Scientist: How does a helix grip a patch of strands and loops where greasy side chains lie beside polar and acidic ones? The target is a beta/gamma crystallin 'Greek key' domain-containing protein from Clonostachys, possibly just one domain, and the design is a 91-residue minibinder.

Target: MRSFAFLLLAAGAMAGTAPAFPIGVVYSENNYQGDTQIVSVDNCTKLDERLRGKVNSVLLSEGAFCLTYTDEGCAAENVVGEYQESVGSTEPLAVVAVSCHN

Starting binder: NLEIRRLLREADKIAKAGPIAYVHAQQLLSNGEDTSEPLKKVKEIIEEIEEMLAKLKAAMPYGNEDVDEMYAFLEEILELLKDTKAEMEAQ

A model of the two together, with the target as the first chain:
């Protein structure tokens, strides 16, 4: 199974704050399914309730780099995930916030 | 074979950009917010997908299942982008 063959567009684009430069989407289910939240270039983005502890896939644009955190303040000691490319399956690990850069 | 791999890498970049633009557009539509920014982006991506579909189609006689799969996937993204474009233009 090739990973890009499972890229499906989700209808749950209701989460998150008004992003300036969207560079990715976090999903509540594997293979880019379920609830969504736009992530943008930002030092710390809190996840909507539907995504908290439920980030199972991450879609990133070319060159994006994101860290996931178990605290809402994005403290460096609470990093639990690092993403430099899209991932169709990852462990949700109680993630509640993300930081992204390009 | 080298040309096919290069083509698939280019198509993959477009395949990622489409869903991001789609979700952004749907978020703004749902909130009743200004969609000028994602509308511009969606129009650009539609043109890129149409150009890429032509290249993938031309490669099908010489390609493998990856070419067929990418073609089908980009067609799905294209349809969704055209739908959200129409929604934004009707706003």

Colleague: These binders were never made or assayed, so structures and outcomes alike are predictions. Initially, the binder's first helix lies across target residues including Pro22, Val25, Ile38, Leu59 and Glu62, while its third meets the target's Phe4 and Leu7.

Scientist: What does serine in place of the binder's Leu80 do?

Colleague: Predicted binding is about the same, so leucine stays. Neither residue holds a lasting target contact from this third-helix position.

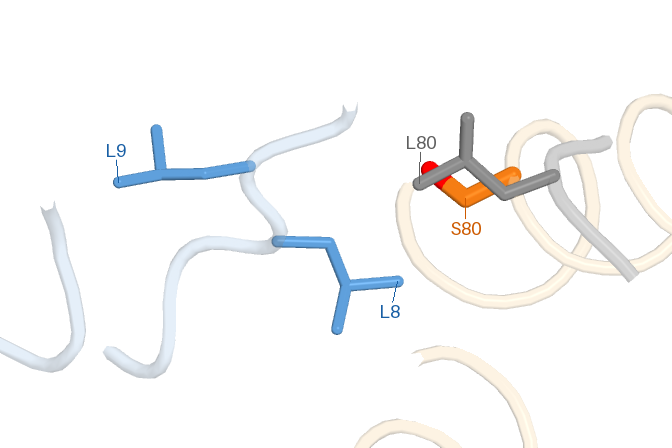
Serine in place of Leu80, with the old side chain gray, the new one orange and the target's Leu8 and Leu9 blue. Throughout, dashed lines are the polar contacts of just the one model drawn; the text follows the consensus of the predictions, so the two can differ.

Scientist: And valine in place of Pro19, in the first helix?

Colleague: That mutation is predicted to improve binding and is kept. Both residues touch the target's Leu59, but the binder shifts and its His24 gains the target's Ile38. Valine restores the backbone hydrogen-bond donor that proline lacks, which may steady the helix.

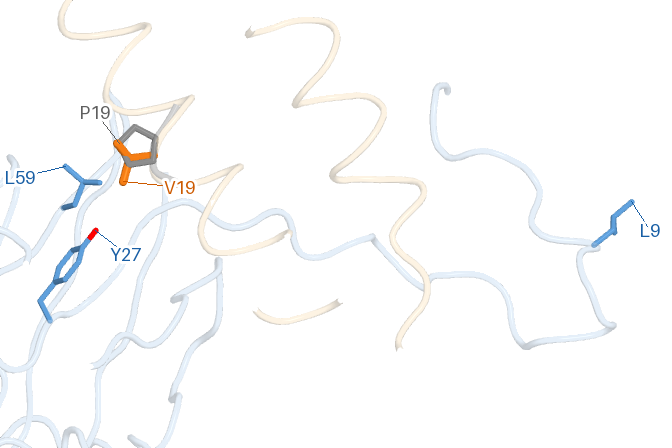
Valine in place of Pro19, with the target's Tyr27 and Leu59.

Scientist: What about methionine in place of Val23 and isoleucine in place of Glu37?

Colleague: Predicted binding is far weaker, with no reliable pose, and both are dropped. Val23 rested against the target's Val25 and Ile38, while second-helix Glu37 had no stable contact. Methionine may fit poorly, but neither mutation is isolated.

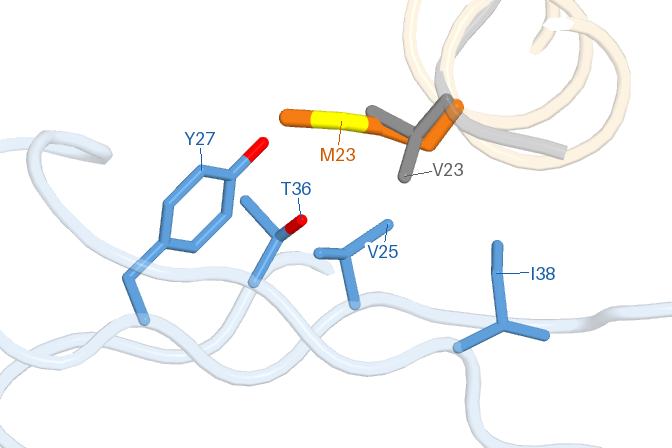
Methionine in place of Val23, overlaid on the earlier pose with the target's Val25 and Ile38.

Scientist: How does asparagine in place of Lys13 fare?

Colleague: It comes out level in the prediction, so lysine remains. This first-helix position trades a salt bridge to the target's Glu62 for a hydrogen bond as the pose moves, suggesting that a neutral donor can also serve.

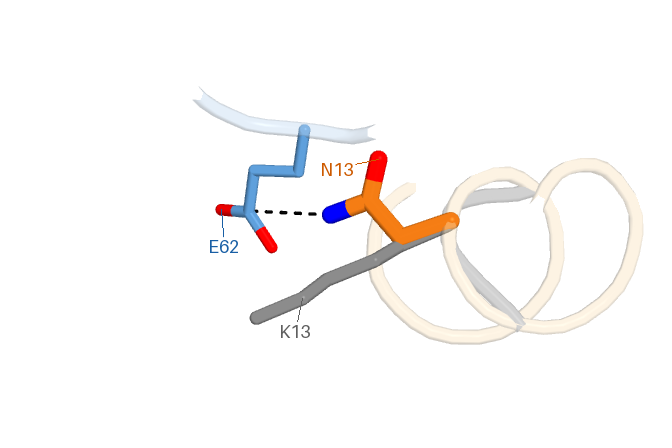
Asparagine in place of Lys13, with the target's Glu62.

Scientist: And aspartate in place of Phe73, in the third helix?

Colleague: Predicted binding is stronger, making this the best design so far. Phe73 had already lost its initial target contacts, and aspartate establishes none, so the contacts leave the gain unexplained.

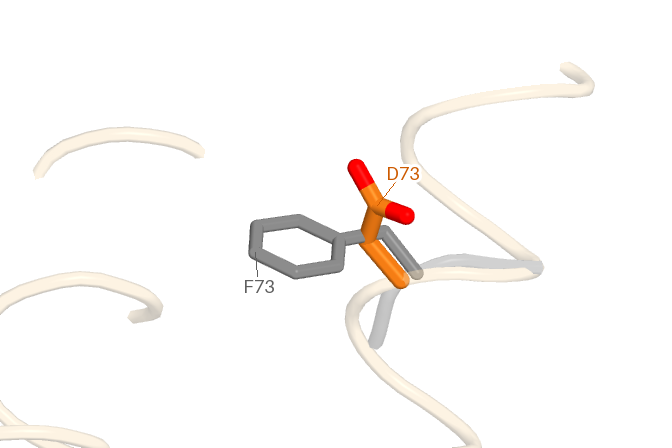
Aspartate in place of Phe73, with no target residue near enough to draw.

Scientist: Next comes histidine in place of Arg9, with tyrosine in place of Lys13.

Colleague: The pair is predicted to impair binding and is discarded. Arg9 had no persistent contact, and histidine only grazes the target's Glu62. Tyrosine lies against that glutamate without lysine's salt bridge. Since asparagine was tolerated, lost charge at position 13 seems insufficient as an explanation; ring bulk or the histidine may contribute.

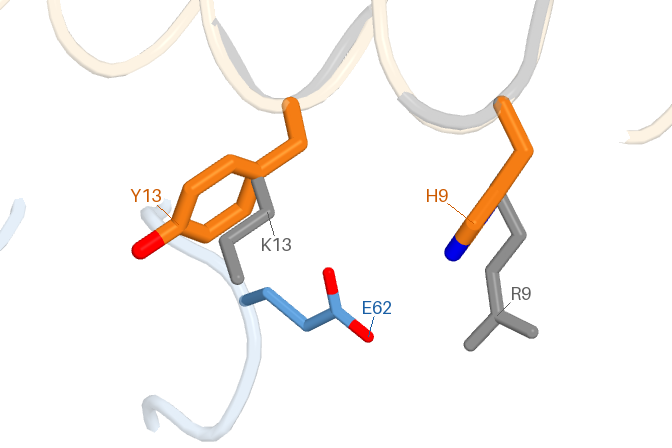
Histidine in place of Arg9 and tyrosine in place of Lys13, with the target's Glu62.

Scientist: What of tyrosine in place of Val19 and methionine in place of His24?

Colleague: They come out far behind in the prediction and are set aside. Val19 met the target's Leu59, and His24 the target's Pro22 and Ile38; now the binder's placement is uncertain. A ring may crowd position 19, or methionine may replace histidine's flat face poorly.

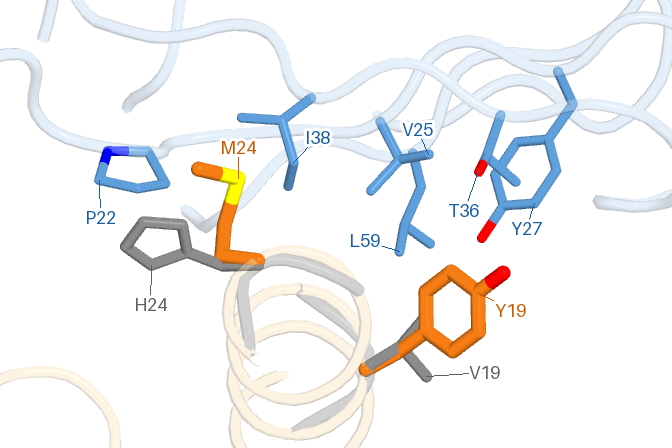
Tyrosine in place of Val19 and methionine in place of His24, overlaid on the earlier pose with the target's Pro22, Ile38 and Leu59.

Scientist: Alanine in place of Lys13, with tyrosine in place of Ile20?

Colleague: Predicted binding falls sharply, no dependable pose emerges, and neither is kept. Alanine cannot pair with the target's Glu62. Ile20 sat against the target's Pro22, Gly24 and Ser61, and packing against glycine means approaching the backbone, perhaps too closely for tyrosine.

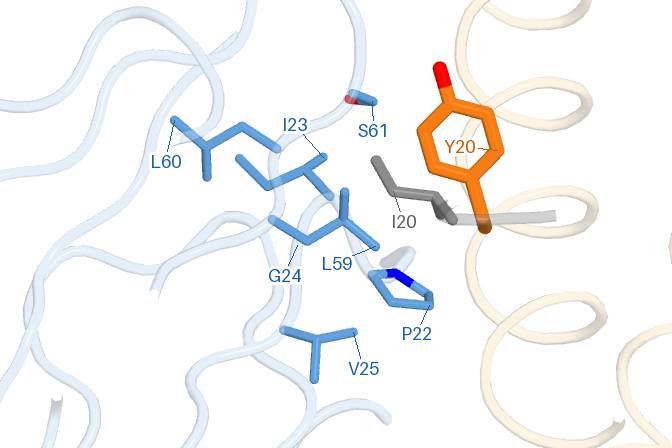
Tyrosine in place of Ile20, with the target's Pro22, Gly24 and Ser61.

Scientist: Suppose tyrosine in place of Ile20 comes with isoleucine in place of Gln27?

Colleague: That too is predicted to impair binding severely, and is dropped. The new contacts are uncertain. Gln27, farther along the first helix, merely brushed the target's Ile38, so suspicion falls on the tyrosine.

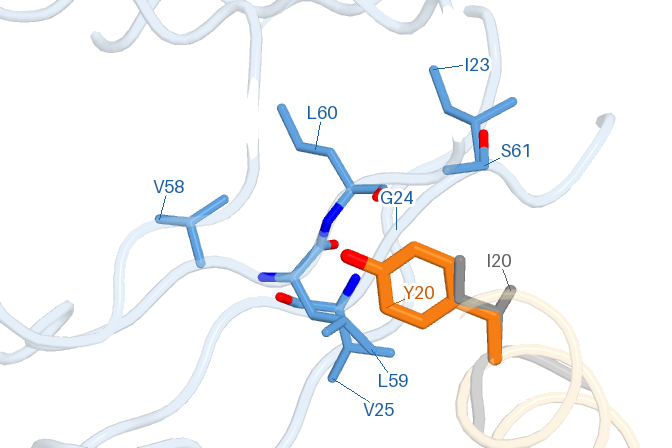
Tyrosine in place of Ile20, overlaid on the earlier pose with the target's Gly24 and Ser61.

Scientist: And glycine in place of Val23, with tyrosine in place of Gln27?

Colleague: Predicted binding is much weaker, without a convincing pose, so neither stays. Glycine removes the side chain that met the target's Val25 and Ile38 and may loosen the helix; tyrosine adds bulk where glutamine hardly reached that isoleucine.

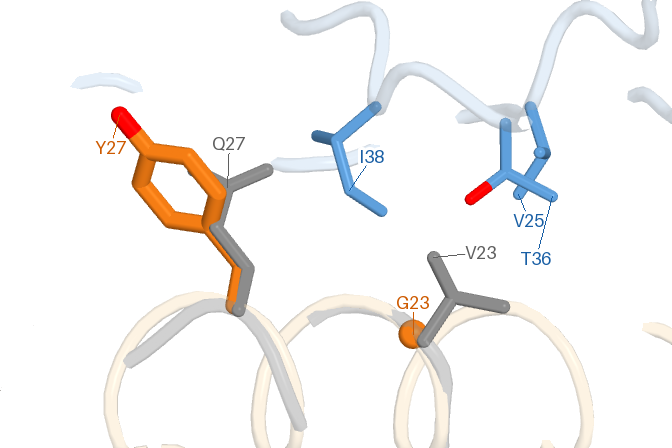
Glycine in place of Val23 and tyrosine in place of Gln27, overlaid on the earlier pose with the target's Val25 and Ile38.

Scientist: What about methionine in place of Lys16 and arginine in place of Gln27?

Colleague: This round comes out far behind in the prediction, and both are discarded. First-helix Lys16 leaned on the target's Leu59, presumably through its carbon chain, while Gln27 skimmed the target's Ile38. Moving a positive charge might hurt, but no trustworthy pose shows how.

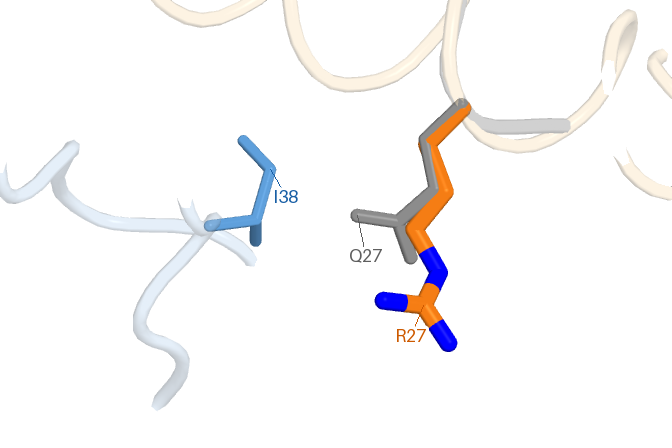
Arginine in place of Gln27, overlaid on the earlier pose with the target's Ile38.

Scientist: Leucine in place of Val23?

Colleague: Predicted binding hardly changes, so valine stays. Leucine keeps the target's Val25 and Ile38 and adds its Leu8. As the binder shifts, its Ile20 and Ile77 reach the target's Leu59 and Phe4 respectively, and its Gln27 hydrogen-bonds to the target's Thr17 backbone, but its His24 loses the target's Ile38. New contacts need not bring a net gain.

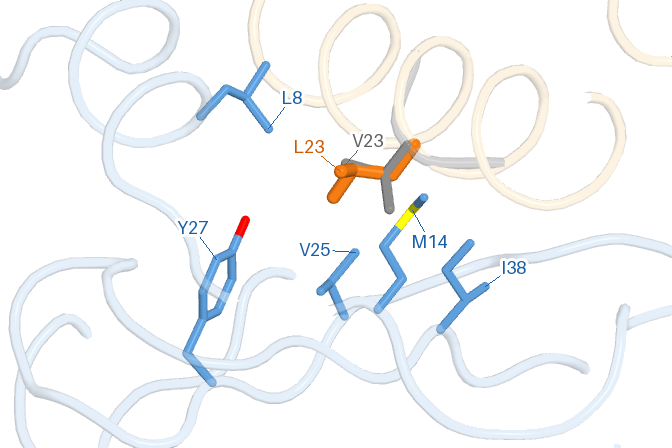
Leucine in place of Val23, with the target's Leu8, Val25 and Ile38.

Scientist: And leucine in place of Val19?

Colleague: The prediction is roughly a tie, and valine is retained. In an altered pose, leucine touches the target's Phe4 and Leu7 as well as Leu59, which the binder's Ile20 also reaches. A somewhat larger aliphatic group appears tolerable here.

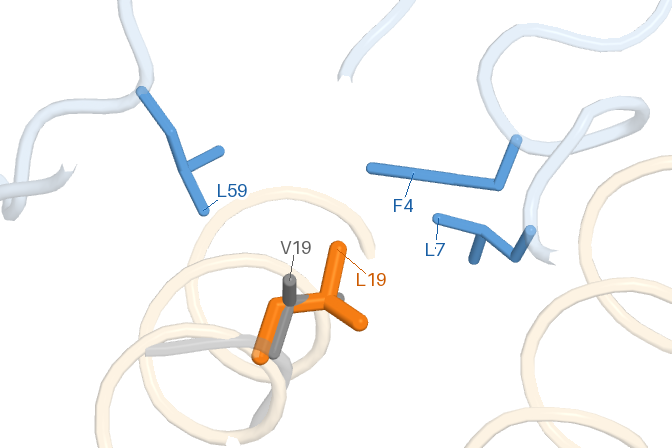
Leucine in place of Val19, with the target's Phe4, Leu7 and Leu59.

Scientist: How about valine in place of Lys16 and tyrosine in place of Ile20?

Colleague: Predicted binding drops steeply, and neither is adopted. The old residues covered the target's Leu59, Pro22, Gly24 and Ser61; the variant has no settled placement. Every Tyr20 design behaves this way, suggesting crowding, though that mutation never appears alone.

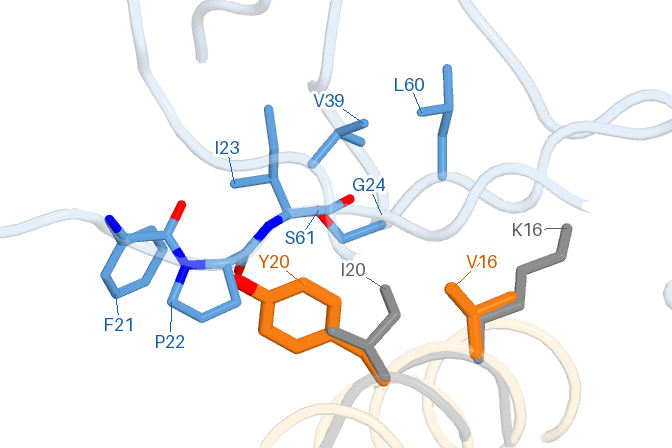
Valine in place of Lys16 and tyrosine in place of Ile20, overlaid on the earlier pose with the target's Pro22, Gly24 and Ser61.

Scientist: What follows from tyrosine in place of His24 and serine in place of Leu80?

Colleague: Together they are predicted to improve binding, and both carry forward. Tyrosine keeps histidine's contacts with the target's Pro22 and Ile38 and adds its Phe21. The pose shifts, bringing the binder's second-helix Glu37 and Lys41 against that phenylalanine too. Ser80 still has no lasting contact and was neutral earlier, so the larger aromatic surface is the likelier cause.

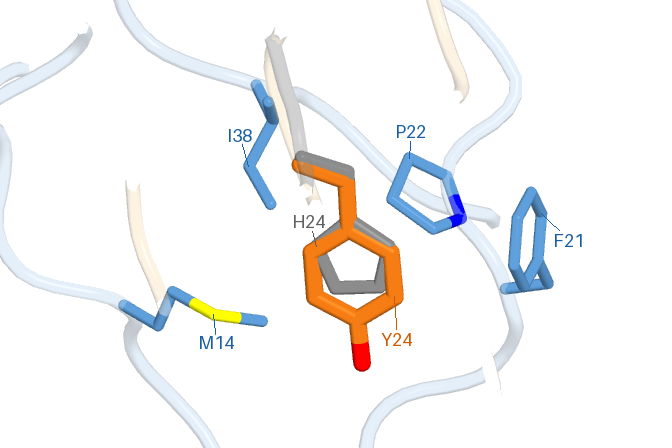
Tyrosine in place of His24, with the target's Phe21, Pro22 and Ile38.

Scientist: And threonine in place of Gln27, with glutamine in place of Glu48?

Colleague: They come out ahead in the prediction and join the best design so far. Gln27 had come to rest on the target's Met14 and Ile38, whereas threonine just grazes the latter. Position 48, in the second helix, has no sustained contact either way. The contacts do not explain this gain.

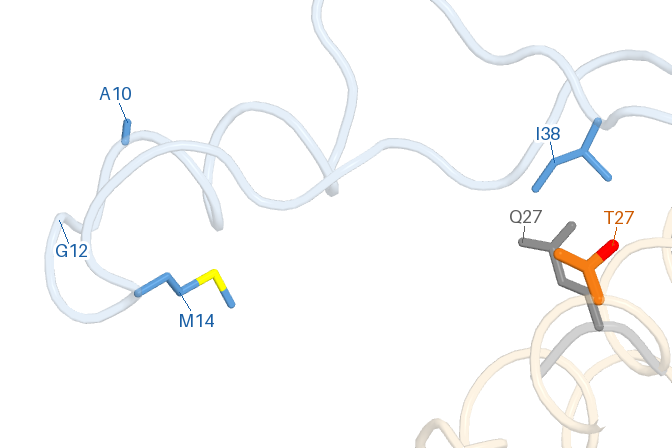
Threonine in place of Gln27, with the target's Met14 and Ile38.

Scientist: Aspartate in place of Glu37?

Colleague: Predicted binding is essentially unchanged, and glutamate remains. The pose moves and the shorter side chain scarcely reaches the target's Phe21, suggesting that this contact contributes little.

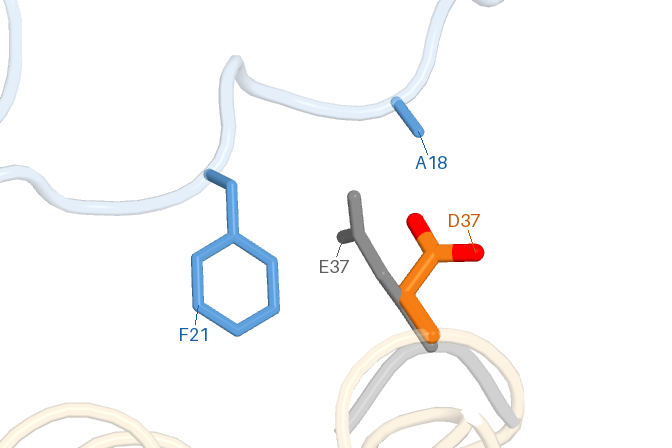
Aspartate in place of Glu37, with the target's Ala18 and Phe21.

Scientist: What about leucine in place of both Lys13 and Lys16?

Colleague: Predicted binding is far weaker, with no credible pose, so the lysines stay. They met the target's Glu62 and Leu59, respectively. Leucine's side chain offers the glutamate neither charge nor a hydrogen bond, which may matter, though either mutation could be responsible.

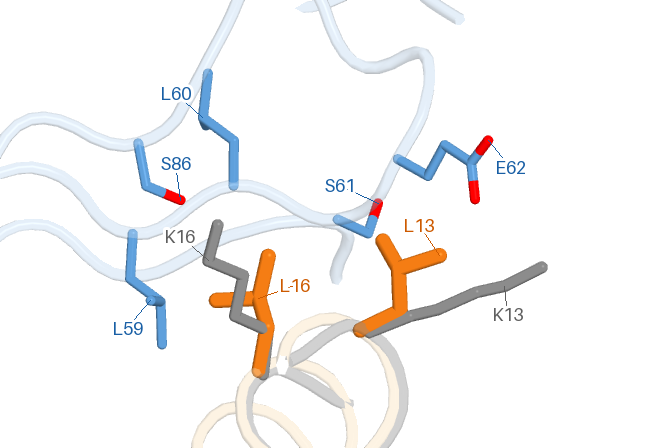
Leucine in place of Lys13 and Lys16, overlaid on the earlier pose with the target's Leu59 and Glu62.

Scientist: Which design is best overall?

Colleague: The one carrying Val19, Tyr24, Thr27, Gln48, Asp73 and Ser80. It comes out far ahead of the start in the prediction, with a confidently modelled interface.

Final binder: NLEIRRLLREADKIAKAGVIAYVYAQTLLSNGEDTSEPLKKVKEIIEQIEEMLAKLKAAMPYGNEDVDEMYADLEEILESLKDTKAEMEAQ

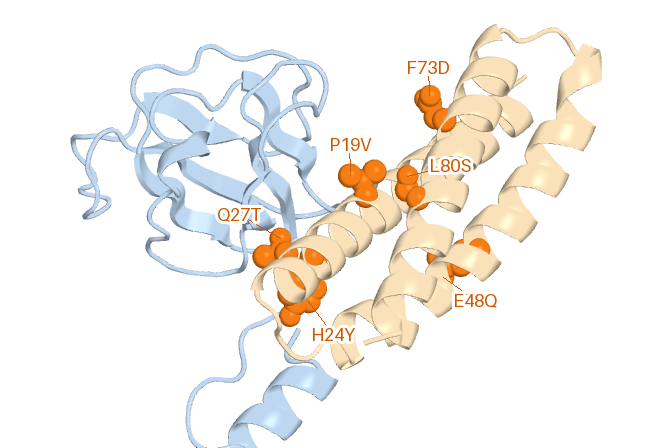
The final complex, with the target pale blue, the binder pale orange and side chains that differ from the start as orange spheres.

Scientist: So what does this target want from a binder?

Colleague: The predictions favor a largely hydrophobic face on the first helix. That means valine or leucine at 19 against the target's Leu59, isoleucine at 20 over its Pro22, Gly24 and Ser61, and valine or leucine at 23 against its Val25 and Ile38. Tyrosine at 24 appears to extend that face onto the target's Phe21, with the second helix alongside. At the other end, they favor lysine or asparagine at 13 for the target's Glu62, and keeping lysine at 16.

They disfavor tyrosine at 19 or 20, glycine or methionine at 23, and hydrophobic replacements for those lysines, although each of these cautions rests on paired mutations.